Engineer: The target is a putative phage metallopeptidase domain-containing protein: MRVRSVAKRVKFEFESAEDVKERIHEIVNKLDLGHVDVINVYCVRSTGSGARAYARIWGLSKIFQFAAGFKPTYVIEVLSHYYDKLSEEEKIKVLIHELMHIPKTFSGALKPHSGKHHRINSREVNKLFQQYMEVDL

The starting nanobody, numbered sequentially along its chain, is: EVQLVESGGGLVQPGRSLTLSCAASGFTSSGDIPGWYRQAPGKQRELVAAIFFFNANYADSVKGRFTISRDNAKNSIYLQMNSLRPEDTALYYCARIVEGEGGEFTIYWGQGTQVTVSS

In silico complex, binder last:
């Protein structure tokens, strides 16, 4: 598929999400995710997105980095309409889920939910959440 | 169908400014990489500026003189070109790089708008 069309008129807007950024820093620290370069993880809050999700993660693959001149970069987007209604616990689990898509190489690629040597599912997210809750900073 | 339409090109004197505009129709994307590229006669198409969410990148030759911006409500991007030089003469293309599910990508190109910097 060389052309993908989104045929709806949508006022998609986003802004920096400092609250999410602070939470990402905390999670990365508490879970000792040393491969996550938090300086190159941006957090945004969006409105008007067509997606039906609490959050999404965006990564720049190496071909995009070359074509558009960027370094390895990730963006964690929280979708305001859905995310802001979550409890604190649910928000943390959502963000852990998105961070699990970041490979140890921090290359700009995204790990799928299921692969040869990994899984991203509710069981794994809950395991990391328990670790997060056990660390007192 | 996705279409990108550039405007704002023209003939200008060195040291002057131009603003290029690019309006997209047929889609709205939250994770695309809008950008401006240019091609001078006999040369390869090169990146001028691109923007990923809030993070803009510029070619070294235009850094400090050109500014990319986006207006998601109008599904448009802009290139403010200040202190224009003869070497900026080129056909300027709007592009949007969109990554699909599964890691493939598509580049949508405009038709180009000519910028000529000459006394």
């Amino acid at each position: 598929m060389r052309v993908r069309s989104v045929a709806k008129r949508v006022k998609f807007e986003f802004e920096s999400a400092e609250d999410v950024k602070e939470r990402i820093h905390e999670i990365v620290n508490k879970l000792d995710l040393g491969h996550v370069d938090v300086i190159n993880v941006y957090c945004v809050r969006s409105t008007g997105s067509g997606a039906r999700a609490y959050a999404r993660i965006w990564g720049l693959s190496k071909i995009f980095q070359f074509a558009a001149g960027f370094k390895p970069t990730y963006v964690i987007e929280v979708l305001s309409h859905y995310y802001d209604k979550l409890s604190e616990e649910e928000k943390i689990k959502v963000l852990i889920h998105e961070l699990m898509h970041i490979p140890k190489t921090f290359s700009g690629a995204l790990k799928p939910h299921s692969g040869k040597h990994h899984r991203i599912n509710s069981r794994e997210v809950n395991k990391l959440f328990q670790q997060y809750m056990e660390v007192d900073l | 169908e996705v279409q990108l339409v550039e405007s704002g090109g023209g003939l200008v004197q060195p040291g002057r400014s131009l603003t290029l505009s690019c309006a997209a129709s047929g889609f709205t994307s939250s994770g695309d990489i809008p950008g401006w590229y240019r091609q001078a006669p006999g040369k390869q198409r090169e990146l001028v500026a691109a923007i990923f969410f809030f993070n803009a990148n510029y070619a070294d030759s235009v850094k400090g003189r050109f500014t990319i911006s986006r207006d998601n409500a109008k599904n448009s991007i802009y290139l403010q070109m200040n202190s224009l030089r003869p070497e900026d003469t080129a056909l300027y293309y709007c592009a949007r790089i969109v990554e699909g599910e599964g890691g493939e990508f598509t580049i949508y190109w405009g038709q180009g708008t000519q910028v000529t910097v000459s006394s």

Every verdict on binding comes from a prediction of the interface, so structures and outcomes alike are computed, not measured.

What does A50L+N57M+Y108N do to the nanobody?

Analyst: It is predicted to impair binding, so the starting design stays as the parent. CDR2 becomes more hydrophobic and CDR3 loses an aromatic ring, but neither design docks reliably enough for contacts to explain the loss.

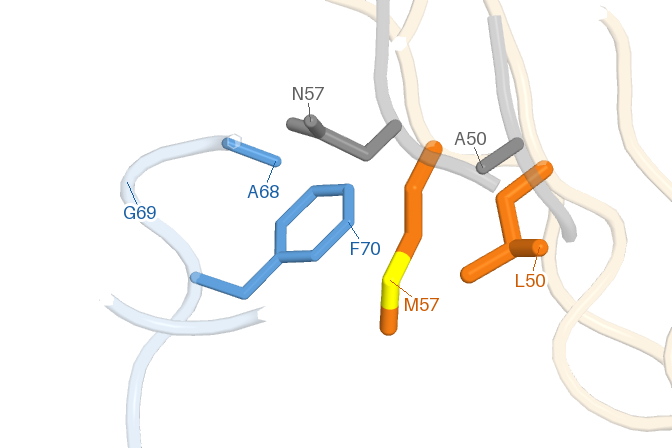
Binder mutations N57M and A50L near target Ala68, Gly69 and Phe70, with old side chains gray, new ones orange and target residues blue. Only one of the repeated predictions is pictured each time, with dashes for its possible hydrogen bonds; the text counts only contacts that most of the models share.

Engineer: What about F27L+F52M+A56I?

Analyst: This variant ranks worse and is dropped. CDR1 and CDR2 each give up a ring, while position 56 gains bulk. The binder's placement remains uncertain, and so does the cause.

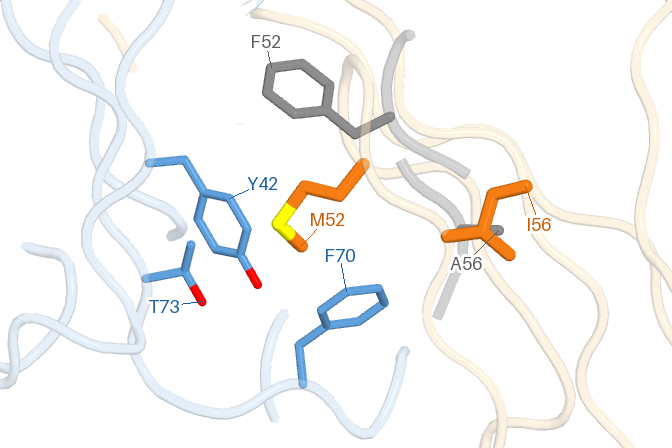
F52M and A56I near target Tyr42, Phe70 and Thr73, with the old binder overlaid on the new pose.

Engineer: And F27I+T28F+I33M, all in CDR1?

Analyst: Predicted binding is about the same, so the parent stays. Rearranging this loop's hydrophobic side chains still yields no dependable binding mode.

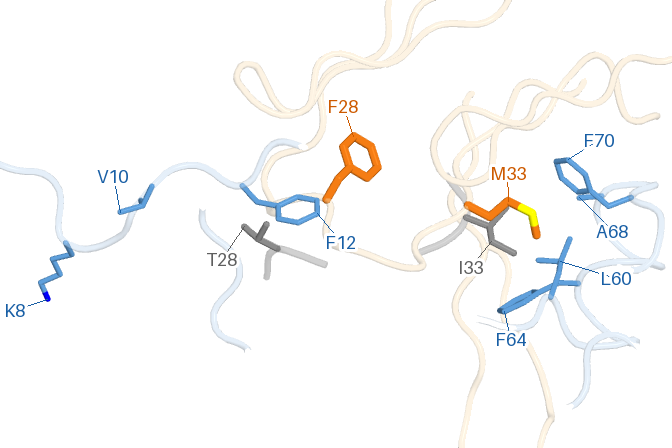
I33M and T28F with target residues including Phe12, Leu60, Phe64 and Phe70.

Engineer: What happens with F52W in CDR2?

Analyst: The modelled interaction gets stronger, and this becomes the parent. The binder now has a defined position, with Trp52 against target Trp58, Gly59, Leu60, Phe70, Thr73, Tyr74 and Val75. The larger indole probably fills this mostly hydrophobic patch more completely than a phenyl ring, giving the loop an anchor.

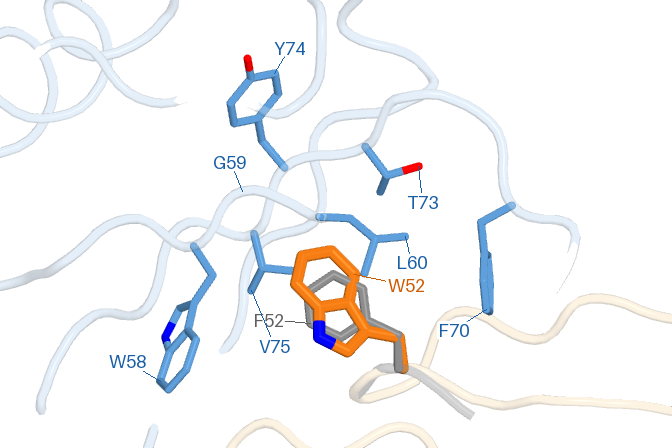
F52W among target Trp58, Gly59, Leu60, Phe70, Thr73, Tyr74 and Val75.

Engineer: How does I33L in CDR1 compare?

Analyst: It ranks level with the parent and is not kept. Ile33 touches target Leu60 and Phe64, whereas leucine meets Phe64, Ala68 and Phe70. Elsewhere, binder Asn72 reaches target Phe14, but losses include the hydrogen bond from binder Tyr37 to the backbone of target Ala67. These shifts may cancel.

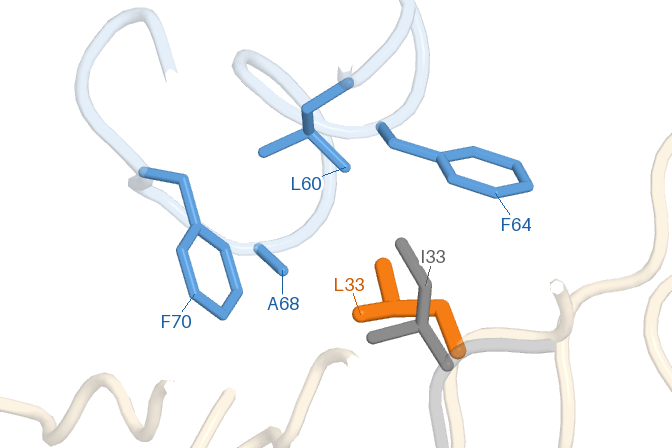
I33L beside target Leu60, Phe64, Ala68 and Phe70.

Engineer: What does E99D do in CDR3?

Analyst: Computed binding hardly changes, and the parent stands. Glu99 rests on target Phe64, which the shorter aspartate only grazes. An acidic side chain against that ring apparently contributes little.

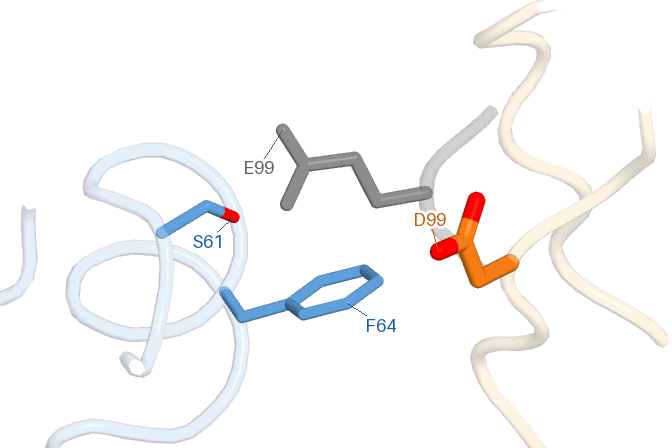
E99D near target Ser61 and Phe64.

Engineer: And F54V+E99K?

Analyst: That is a predicted gain, and both mutations carry forward. In CDR2, Val54 keeps phenylalanine's contacts with target strand residues Phe14, Glu15 and Val44, while releasing Ser16. Lys99 leaves target Phe64 and finds no consistent partner. A compact side chain may suit the strands, or removing the acid may help, but the two effects cannot be separated.

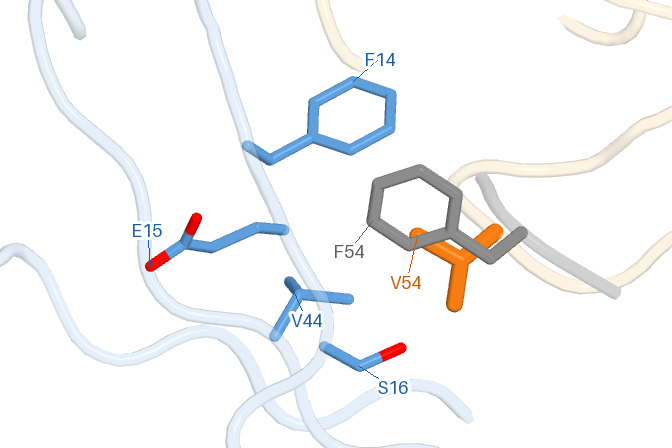
F54V beside target Phe14, Glu15, Ser16 and Val44.

Engineer: How does W52E+N55Y fare?

Analyst: It is a large predicted loss and is discarded. The parent has Trp52 in its patch and Asn55 hydrogen-bonded to target Tyr42, while the variant cannot be placed reliably. Burying a charge where the indole sits is probably costly, though the bulky tyrosine could also contribute.

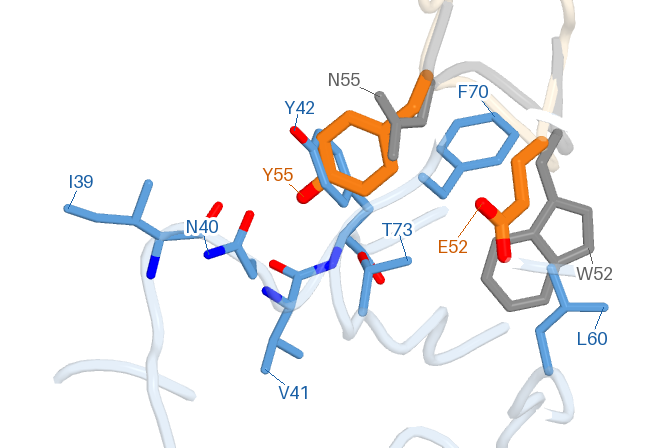
W52E and N55Y overlaid on the parent's pose, near target Tyr42, Leu60, Phe70 and Thr73.

Engineer: What about N55A alone?

Analyst: It is computed to be favorable and joins the parent. Alanine still touches target Tyr42 but gives up the hydrogen bond and the contact with Phe70, and binder Ile33 parts from target Leu60. Those losses don't explain a gain. Perhaps asparagine's hydrogen bond fails to repay the cost of stripping water from its amide.

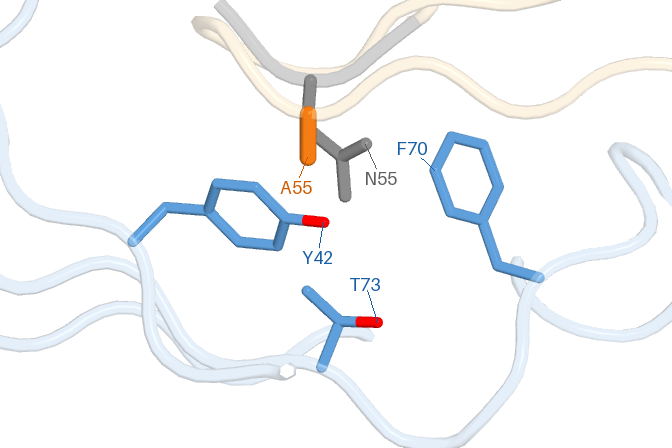
N55A with target Tyr42, Phe70 and Thr73.

Engineer: What comes of S30G+F105Y?

Analyst: The prediction is essentially unchanged, so neither is adopted. In CDR1, Ser30 lies against target Phe12, while glycine only brushes Phe12 and Phe14. In CDR3, either ring at 105 covers target helix residues Ile63 and Phe64, so the hydroxyl seems to add little.

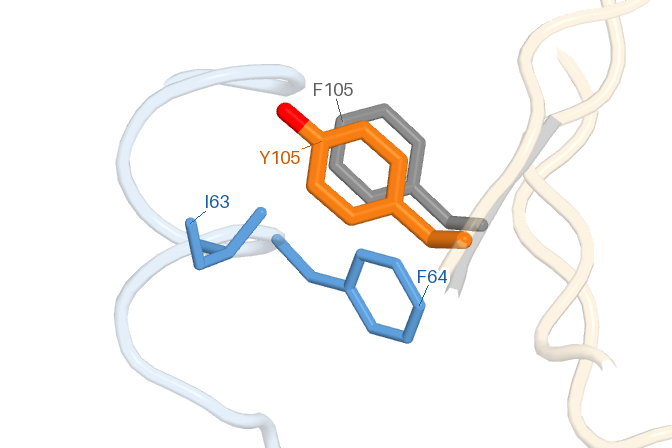
F105Y beside target Ile63 and Phe64.

Engineer: And G31Y+A50V?

Analyst: The modelled interaction gets weaker, and the parent is retained. Both positions go from glancing to fuller contact, Tyr31 in CDR1 with target Trp58 and Val50 in CDR2 with Ala68 and Phe70. Meanwhile, binder Phe105 trades target Phe64 for Ala67. The extra bulk may disturb the fit along the helix.

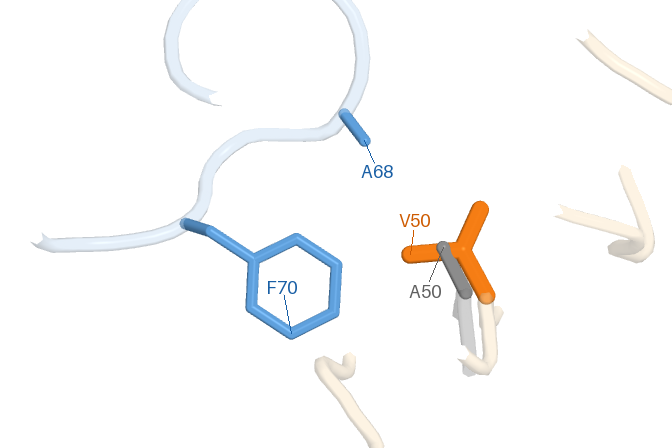
A50V next to target Ala68 and Phe70.

Engineer: What does S30G do by itself?

Analyst: It is computed to be neutral and is left out. Packing against target Phe12 again fades to a light touch, suggesting that the serine is dispensable.

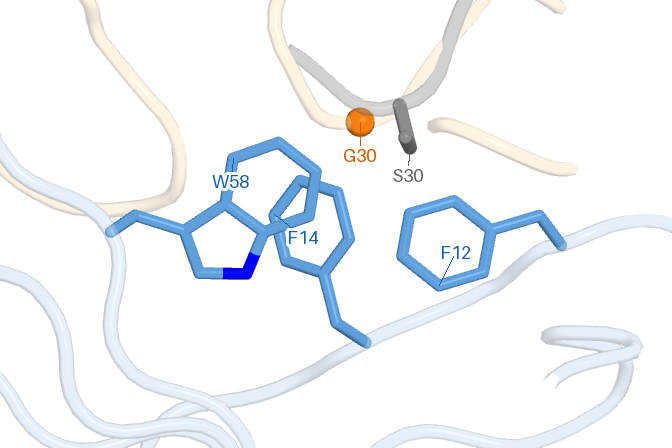
S30G near target Phe12, Phe14 and Trp58.

Engineer: How about S30G+I33L+I97F?

Analyst: The combination is predicted to improve binding and becomes the parent. Gly30 loosens from target Phe12, while Leu33 adds target Ala68 and Phe70 to isoleucine's contact with Phe64. In CDR3, Phe97 meets target Phe64 and Ala67, as Ile97 does, but offers a broader face. Leucine and the new ring may cover the helix better together. S30G and I33L are each neutral alone, the latter in an earlier parent, but I97F is never isolated and cannot take sole credit.

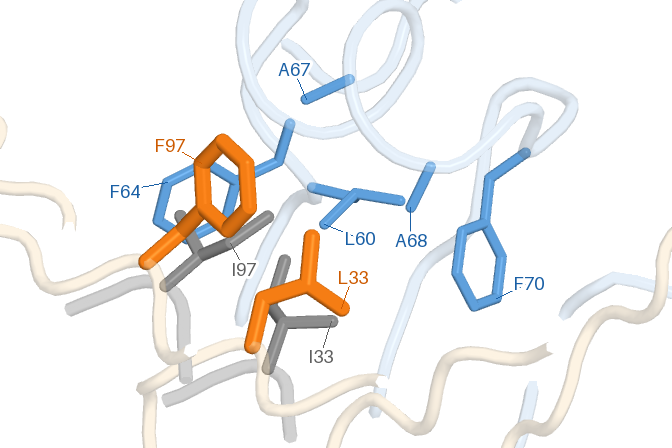
I33L and I97F with target Leu60, Phe64, Ala67, Ala68 and Phe70.

Engineer: What is the effect of N57K in CDR2?

Analyst: It is computed to be unfavorable, so Asn57 stays. The asparagine hydrogen-bonds to the backbone of target Ala68 and Gly69, where the helix ends, and lysine keeps only the Gly69 bond. Binder Tyr37 also loses its bond to target Ala67, and binder Leu33 its contact with Ala68. The short amide probably matches this backbone better than a long, charged chain.

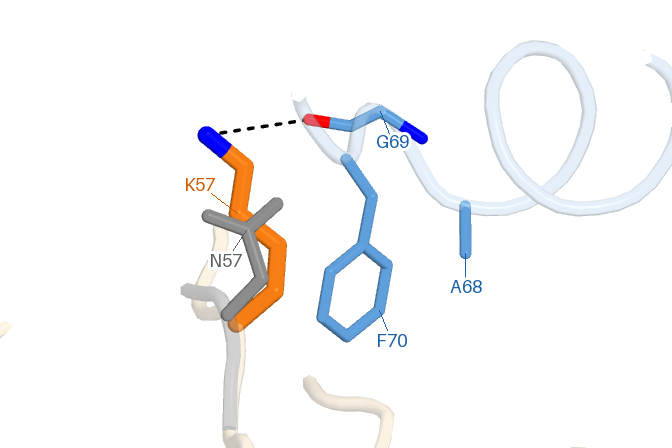
N57K beside target Ala68, Gly69 and Phe70.

Engineer: And G100L+F105Y in CDR3?

Analyst: This variant ranks about the same and is set aside. Position 100 has no lasting contact either way. Tyr105 keeps the packing on target Ser61, Ile63 and Phe64 and adds a hydrogen bond to Ser61, which may merely replace one to water.

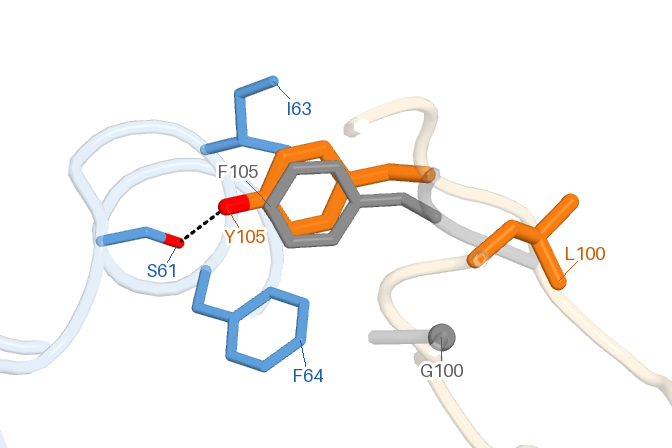
F105Y and G100L with target Ser61, Ile63 and Phe64.

Engineer: What happens with W52T+F53A+A56M?

Analyst: The modelled interaction gets much weaker, and the variant is dropped. In the parent, Trp52 fills its patch, Phe53 lies against target Phe12, Phe14, Trp58 and Val75, and Ala56 skims target Phe70. The variant has no trustworthy placement. Removing both rings is the likely cause, although methionine's share is unknown.

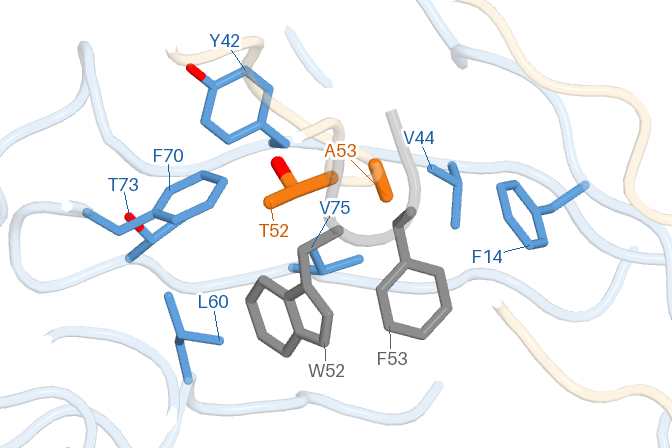
W52T and F53A overlaid on the parent's pose, near target Phe14, Tyr42, Leu60, Phe70 and Val75.

Engineer: And A50I+W52S+A55I?

Analyst: It ranks far worse, leaving the parent in place. The defined binding mode disappears again. Serine is probably too small and polar to replace the indole, and the isoleucines may crowd spots where alanines sit beside target Ala68, Phe70 and Tyr42.

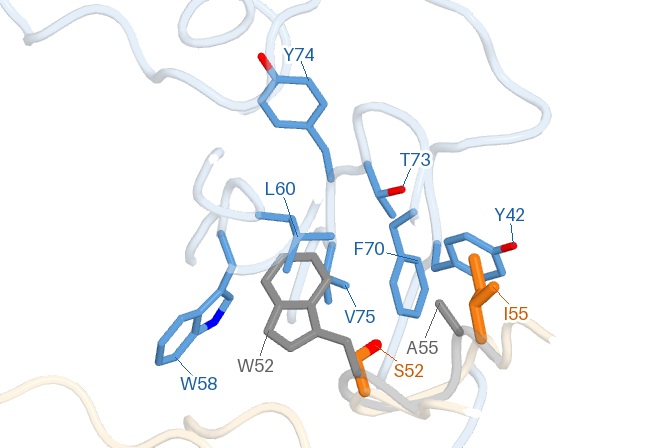
W52S and A55I overlaid on the parent's pose, near target Tyr42, Trp58, Leu60, Phe70 and Val75.

Engineer: Which design is best overall?

Analyst: The one carrying S30G+I33L+F52W+F54V+N55A+I97F+E99K, which ranks far better than the start and has a confidently predicted interface: EVQLVESGGGLVQPGRSLTLSCAASGFTSGGDLPGWYRQAPGKQRELVAAIWFVAANYADSVKGRFTISRDNAKNSIYLQMNSLRPEDTALYYCARFVKGEGGEFTIYWGQGTQVTVSS

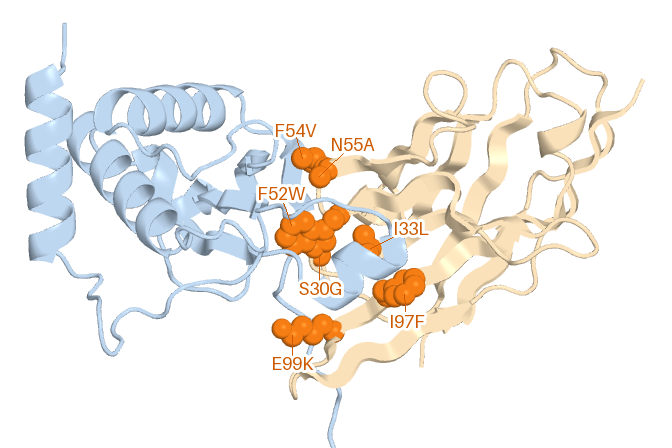
The whole final complex, with the target pale blue, the binder pale orange and side chains that differ from the start as orange spheres.

Engineer: What does this target want from a binder?

Analyst: The predictions favor an aromatic core in CDR2, with Trp52 in the patch around target Trp58, Leu60 and Val75, and Phe53 against target Phe12 and Phe14. Tryptophan has the clearest support, since its predicted gain comes from a single mutation. Beside these, compact Val54 and Ala55 suit the strand surface around target Tyr42 and Val44.

Along the target helix from Ile63 to Ala68, the models favor hydrophobic cover from binder Leu33, Phe97 and Phe105, joined by framework Leu47. Tyrosine is also tolerated at 105. Binder Tyr37 and Asn57 supply hydrogen bonds to the backbone at the helix end. Framework Arg70 and Asn72 rest on target Phe14, and the backbone of binder Ala73 bonds to target Lys11.

The predictions argue against replacing Trp52 with a small or charged residue, putting lysine at 57, or adding bulk at 31, 50, 55 and 56, although only the lysine is judged in isolation. They also give no reason to add contacts or hydrogen bonds for their own sake, since the fit of the whole surface appears to matter more.